Side-chain preferences of a nanobody modelled against an adenosylcobinamide kinase

A lysine on a strand of the target, its positive charge set among aromatic and aliphatic neighbours, is the most distinctive residue of the site considered here. The target is the bifunctional adenosylcobinamide kinase/adenosylcobinamide-phosphate guanylyltransferase of Metabacillus fastidiosus, and the binder is a nanobody of 115 residues. All structures and effects on binding are computed estimates, presumably reasonable but never measured.

Target sequence: MHFVCGGAFQGKKKWVKSFYKLDDEQCRCFNGYSELVFPDLSSCNGIVIIEGIEMMIQSFGSVNARQEFRSILEQWMDWILSSVQNKLIIIGCEIGMGIVPLEKENRVWRDIVGWCYQDIAARASRVDKVWCGLAERLK

Starting nanobody: QLQLVESGGGLVQAGGSMRLSCAASRNIRNEIVGWHRQAPGKQRELVAKIDISGTLYADSVKGRFTISRDNTKNTVYLQMNSLKVEDTAVYYCAAFDIRRFKAYWGQGTQVTVSS

Predicted structure:
Amino acid sequence: MHFVCGGAFQGKKKWVKSFYKLDDEQCRCFNGYSELVFPDLSSCNGIVIIEGIEMMIQSFGSVNARQEFRSILEQWMDWILSSVQNKLIIIGCEIGMGIVPLEKENRVWRDIVGWCYQDIAARASRVDKVWCGLAERLK
Amino acid sequence: QLQLVESGGGLVQAGGSMRLSCAASRNIRNEIVGWHRQAPGKQRELVAKIDISGTLYADSVKGRFTISRDNTKNTVYLQMNSLKVEDTAVYYCAAFDIRRFKAYWGQGTQVTVSS
């Protein structure tokens, strides 16, 4: 599993496609800003890119969101192990860097997404941060 | 066309070590390469895989098996330590060409762990 993070509009997906030398036809992409549902990967084969993971996490209720997300991660890890063909790349926007939100609900979701990102990074074999189209390997 | 040739299998006593090699007919640094095994009467299972972003192991082999790659020799290795009788299987190398969406398989090498 490869986790790619960075600010909005930093060219994360473009960097991923360049890093793996992928065309649009060579991967299946899911976008949390288009669909607020965690994809069931059991019907997928090959390279999957999930972007906007922070939006999919926000589709959970705030109670137990981290534990529900961990369950999704275990399902995805099982999918990765089911075949040599299966590769998962998760792209997340950094939302915990900057001004603390004034509203309690926004602070709760910032913290939940931050904890979920720690859970992704712990399971990932590689973590990169992308800024202005340039990557720094963190793991 | 990509051809994969496994070597290094054989008979080993429990607790012993063995290294399998998977020689590729061309550069495979951009491919996802994995080792699978099939024990008698069981389904084939992935035990380890490696690509440009790292390695992944099945829980049954974590801490005992290590997958590695030498790109100058177009070869992927499986170092198997602390071998158990349950590790007895035919071991297959497989490579997935991401760009062509095509998998290639070796013919397999037998590993037998005696008690």

Residues are numbered sequentially along each chain, not by an antibody scheme. Each design makes one substitution in the incumbent, the best design so far, and is compared with it.

For the binder in complex with the target, Phe96→Gln in CDR3 is predicted to reduce affinity greatly. The phenylalanine rests against target Gly46 and Gln85, whereas the glutamine variant cannot be placed reliably. A flexible amide is probably a poor replacement for a flat ring covering these loops.

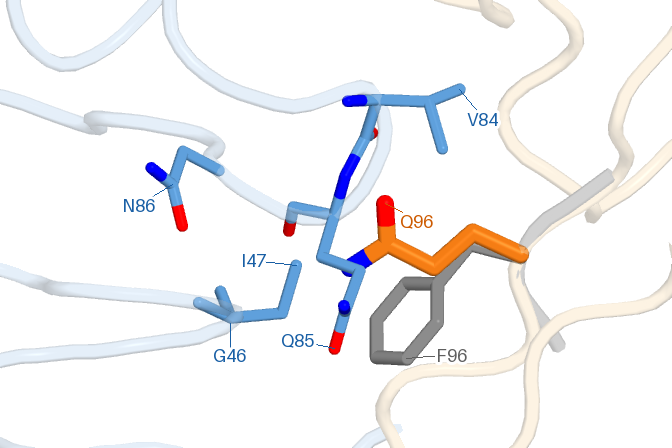
Phe96→Gln is laid onto the incumbent's pose, with the old side chain gray, the new one orange and target residues, including Gly46 and Gln85, blue. Here and below, any dashes link polar atoms that lie close in one sampled model; the text goes by what most predictions agree on, which may be fewer bonds.

In summary, Phe96→Tyr is a predicted setback. The ring keeps target Gln85 but exchanges Gly46 for Val84, while binder Phe101 moves from target Asn45 to Glu25 and Gln26. Accommodating the hydroxyl appears to shift CDR3, although this costs less than removing the ring.

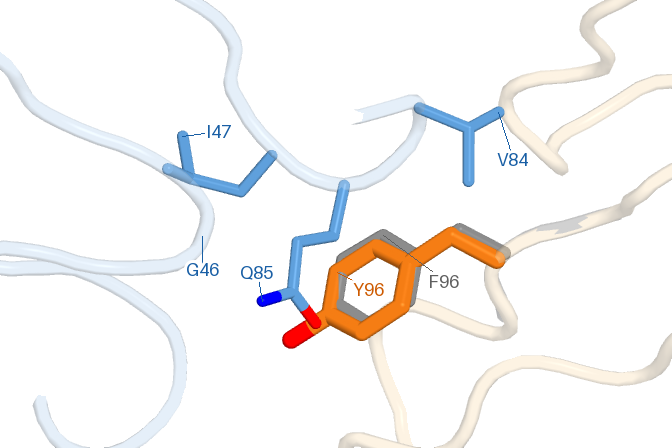
Phe96→Tyr is shown with target Gly46, Val84 and Gln85.

The Ser53→Gln variant, altered in CDR2, loses much of its predicted affinity. The serine lies against target His2 and Arg126 and hydrogen-bonds to Tyr20, Lys87 and, through its backbone, Ser125. Glutamine yields no dependable arrangement of the complex, perhaps because it is too long for this polar niche.

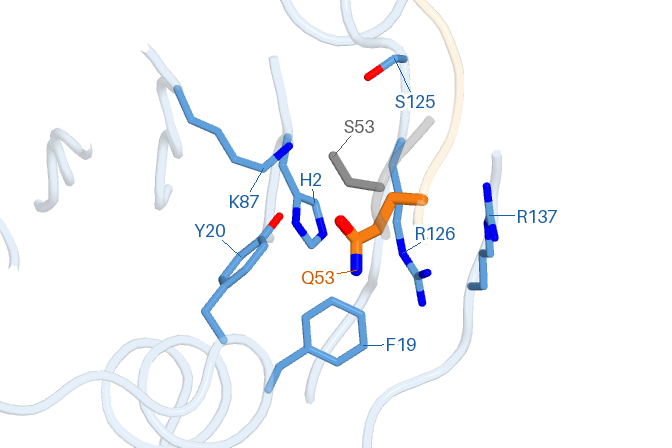
Ser53→Gln is shown among target His2, Tyr20, Lys87 and Arg126.

Asn30→Asp in CDR1 is expected to improve binding. The asparagine only grazes target Lys21, but aspartate forms a salt bridge with it. The two side chains are nearly identical in shape, so the added negative charge is the likely cause. This design becomes the incumbent.

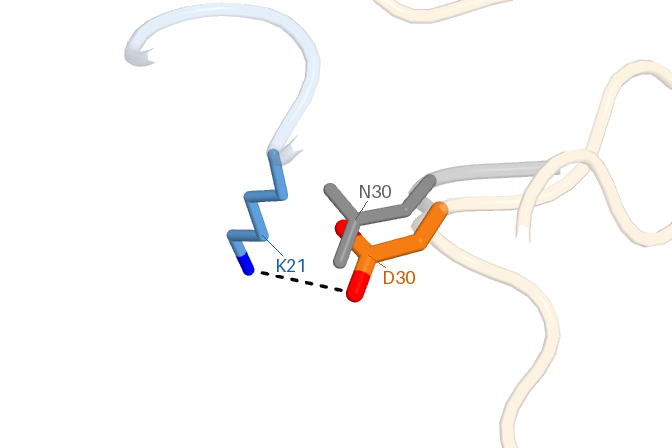
Asn30→Asp is shown beside target Lys21.

As I read the prediction, Ile32→Asp in CDR1 is a large loss for binding. Isoleucine makes a hydrophobic contact with target Val84, and with aspartate the binding geometry becomes uncertain. A carboxylate would presumably give up water here and receive little in return.

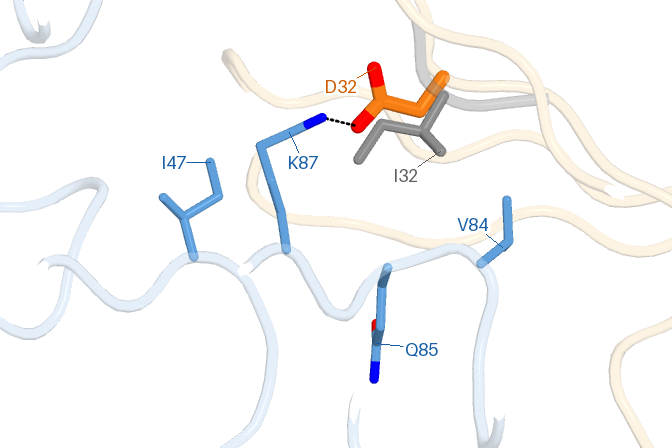
Ile32→Asp is shown with target Ile47, Val84 and Lys87.

In the modelled complex, Asp51→Glu in CDR2 is a strongly affinity-reducing change. Glutamate preserves the salt bridge to target Lys87 and lies against that lysine, which binder Ile32 now also reaches. These contacts do not explain the loss, though the longer side chain may be strained.

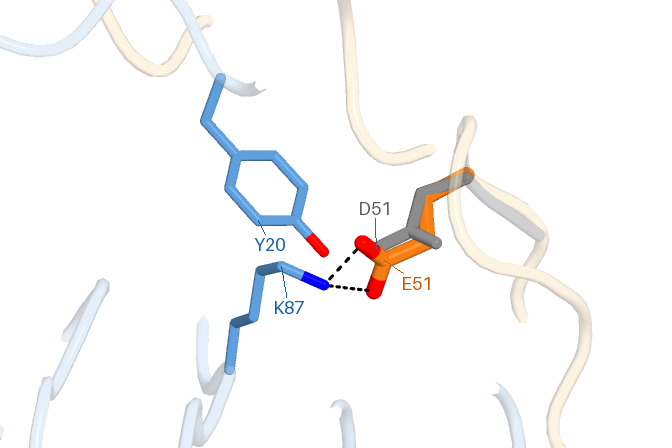
Asp51→Glu is shown beside target Tyr20 and Lys87.

The computed verdict on Leu56→Ile in CDR2 is a neutral change. Leucine touches Ile80 and Leu81 on a target helix, while isoleucine keeps only Leu81. Leu46 of the binder's framework gains a contact with target Val84, which may compensate. The incumbent stands.

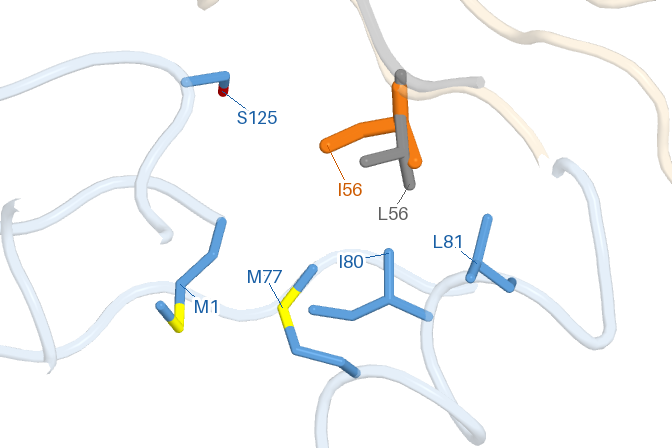
Leu56→Ile is shown with target Met77, Ile80 and Leu81.

The Lys49→Gln variant, also in CDR2, suffers a steep fall in predicted affinity. The lysine donates hydrogen bonds to the backbone of target Ile80, Ser83 and Asn86, and no convincing complex emerges with glutamine. The shorter, neutral amide may fail to reproduce these bonds while still needing polar partners of its own.

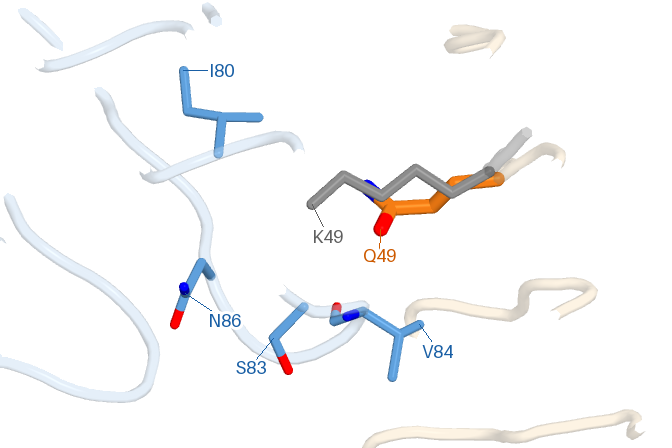
Lys49→Gln is shown with target Ile80, Ser83 and Asn86.

Leu56→Val is expected to strengthen binding. Valine meets target Ile80 and Leu81 just as leucine does, so the contacts alone give no reason. The smaller side chain may simply sit more easily against the helix. Val56 is carried forward with Asp30.

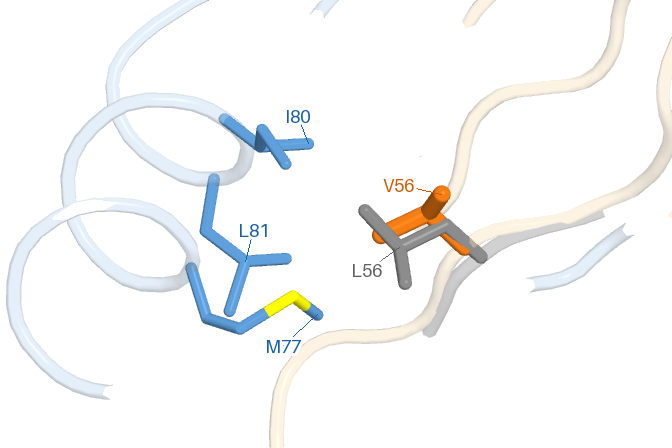
Leu56→Val is shown against target Met77, Ile80 and Leu81.

I take Ser53→Glu to be a severe loss for modelled binding. The serine's hydrogen-bond network gives way to a complex with no settled orientation. Although a negative charge might suit target Lys87 and Arg126, glutamate, like glutamine, seems too large.

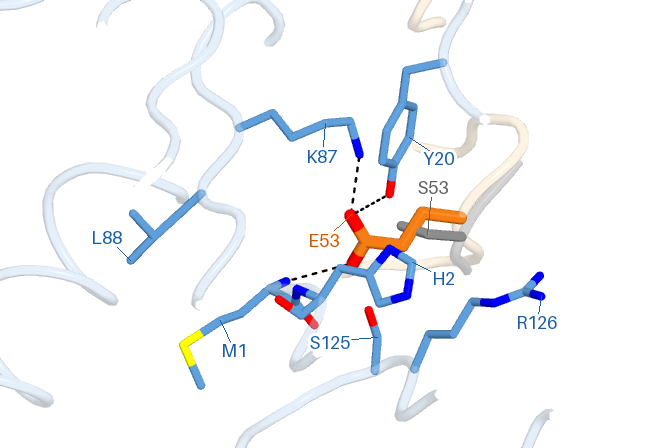
Ser53→Glu is shown among target Tyr20, Lys87, Ser125 and Arg126.

For the binder now carrying Val56, Ile32→Asp is again predicted to reduce affinity sharply. Once more, a model in which isoleucine leans on target Val84 is replaced by an unreliable one, consistent with a penalty for charge on a nonpolar surface.

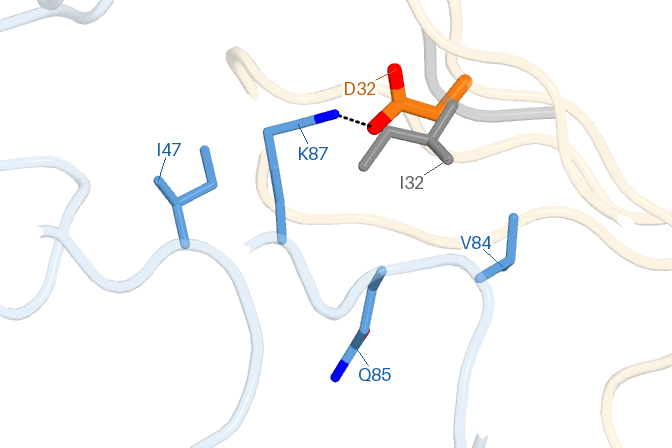
Ile32→Asp is shown near target Val84, Gln85 and Lys87.

On balance, Lys49→Ile is a neutral change in the prediction. Isoleucine stays against target Ile80 but forfeits the backbone hydrogen bonds and the Val84 contact. Binder Ile32, Leu46 and Phe96 gain packing with target Lys87, Ser83 and Val84, respectively, while binder Asp30, Val56 and Phe101 lose it with Lys21, Ile80 and Asn45. A rearranged nonpolar fit can apparently replace the lysine's bonds, an option glutamine seems to lack. The incumbent keeps Lys49.

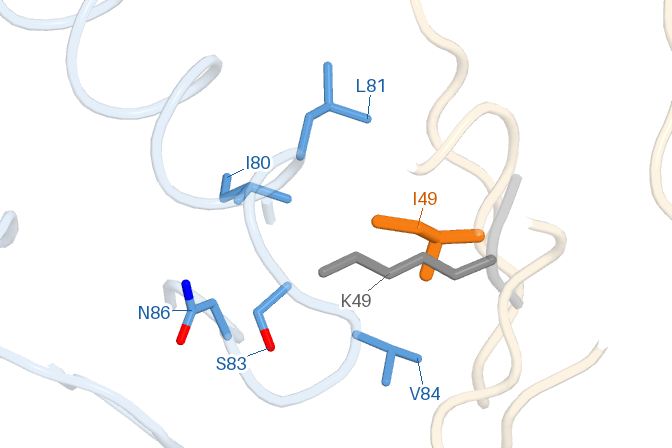
Lys49→Ile is shown with target Ile80, Ser83, Val84 and Asn86.

The Asp51→Ile variant loses a great deal of computed affinity. Aspartate both touches target Lys87 and pairs with its charge, whereas isoleucine leaves the binder's placement in doubt. The missing salt bridge probably matters, although the glutamate design suggests that charge alone is insufficient.

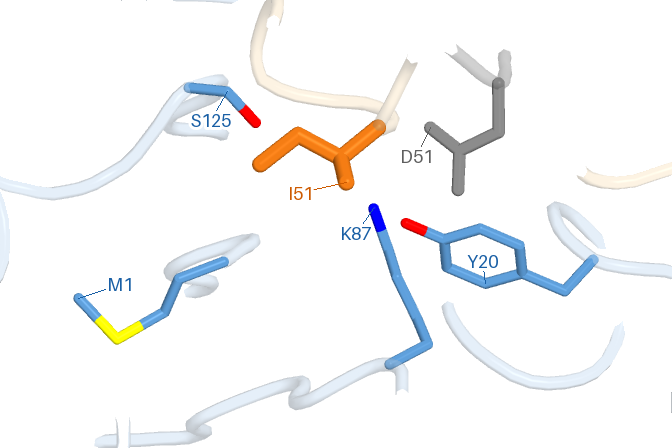
Asp51→Ile is laid onto the incumbent's pose near target Tyr20 and Lys87.

Ala103→Val in CDR3 is expected to improve binding. Alanine has no consistent contact with the target, but valine reaches its Val84 and Gln85. Binder Phe101 also gains target Gly46, while binder Arg99 loses a backbone hydrogen bond to target Gln26. The added packing seems to outweigh that loss, and Val103 joins the incumbent.

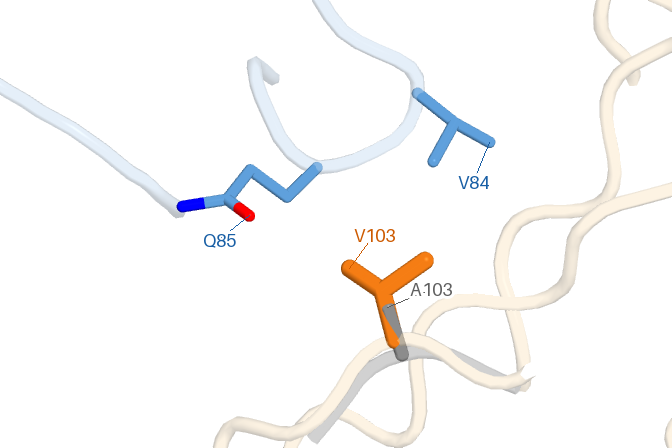
Ala103→Val is shown beside target Val84 and Gln85.

In my reading, Ala58→Leu in CDR2 makes little difference to predicted binding. Either residue only brushes target Leu81, so the extra hydrophobic bulk appears to find nothing to cover. Alanine is retained.

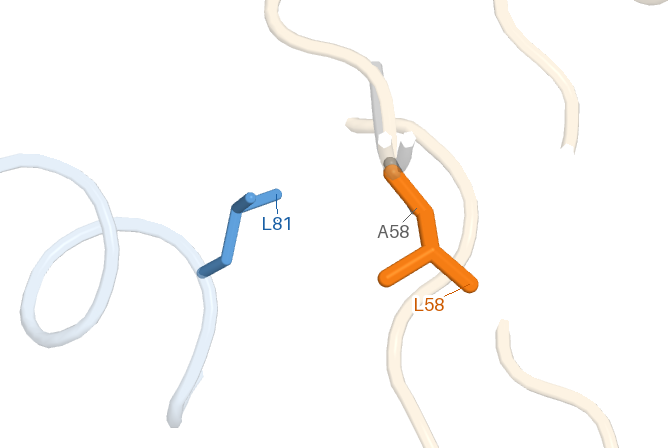
Ala58→Leu is shown near target Leu81.

Within the computed complex, Ser53→Asp lowers affinity greatly. Aspartate keeps the hydrogen bond to target Tyr20 and the contact with Arg126, and forms a salt bridge with Lys87, while binder Leu46 gains target Val84. However, packing against target His2 and Tyr20 disappears, as does the backbone bond to Ser125. The serine's close fit is apparently worth more than a new charge pair.

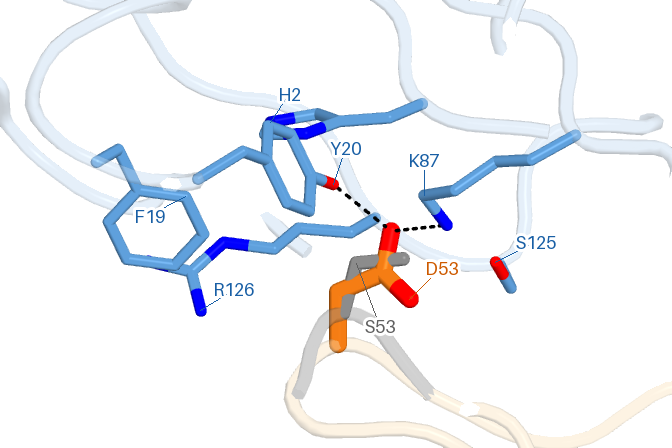
Ser53→Asp is shown among target His2, Tyr20, Lys87 and Ser125.

Overall, Val33→Asp in CDR1 is predicted to be neutral. Both side chains make only glancing contact with target Val84, which may be why a charge is tolerated. Binder Leu46 gains packing with that valine, and binder Asp51 loses packing with target Lys87. The substitution is not kept.

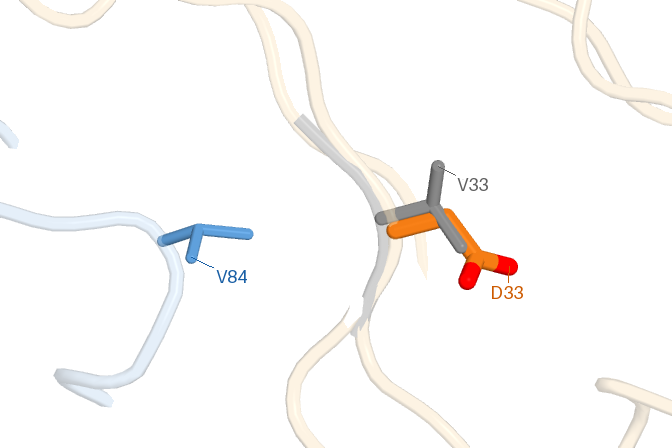
Val33→Asp is shown near target Val84.

The Ile32→Trp variant gives up much of its modelled affinity. Tryptophan keeps target Lys87 but leaves Val84 for Tyr20 and Ile47. Although binder Leu46 picks up target Val84, binder Asp30 loses its packing and salt bridge with target Lys21, and binder Lys49 its packing with target Ile80. The bulky ring probably displaces its neighbours.

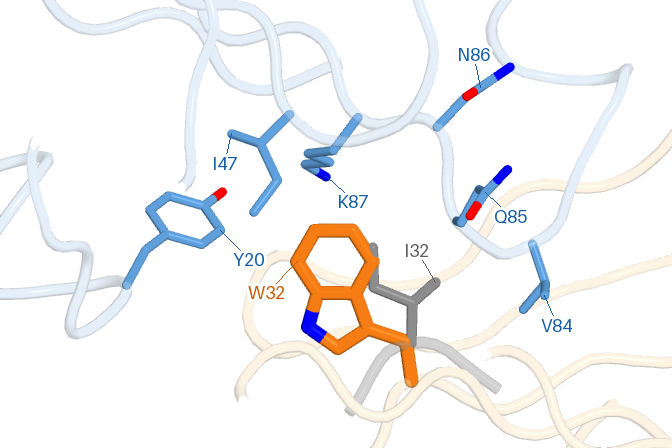
Ile32→Trp is shown with target Tyr20, Ile47, Val84 and Lys87.

The best design of the series combines Asn30→Asp, Leu56→Val and Ala103→Val. It is predicted to bind far better than the starting nanobody, and its interface is modelled with confidence.

Final sequence: QLQLVESGGGLVQAGGSMRLSCAASRNIRDEIVGWHRQAPGKQRELVAKIDISGTVYADSVKGRFTISRDNTKNTVYLQMNSLKVEDTAVYYCAAFDIRRFKVYWGQGTQVTVSS

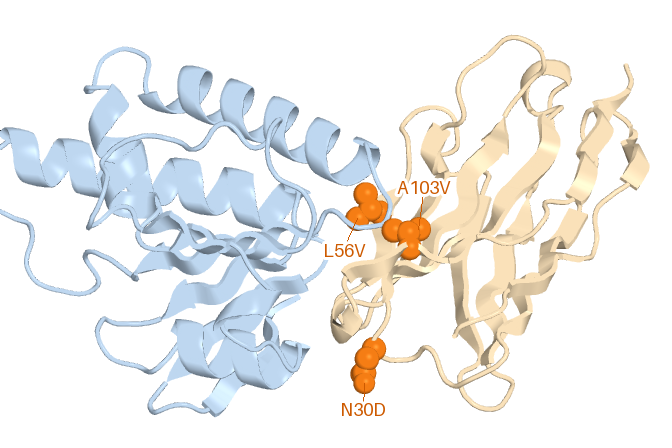
The whole final complex is shown with the target pale blue, the binder pale orange and the side chains of Asp30, Val56 and Val103 as orange spheres.

The predictions favor a binder with short polar side chains around target Lys87, namely Asp51 for the salt bridge and Ser53 for the niche beside target Tyr20. They also favor an acid at binder position 30 facing target Lys21, even though the like-charged binder Arg29 remains close by. Along the target stretch from Ile80 to Gln85, the preference is for compact aliphatic residues at binder positions 32, 56 and 103 and for phenylalanine at 96. Position 49 accepts either a hydrogen-bonding lysine or a nonpolar isoleucine, and the peripheral positions 33 and 58 tolerate the substitutions examined.

The changes to avoid in the binder, according to the same predictions, are enlarging Ser53, lengthening Asp51 or making it nonpolar, placing an acid or a bulky ring at position 32, adding polarity at 96, and putting glutamine at 49. At the core of this site, a complementary charge does not appear to make up for a side chain of unsuitable size.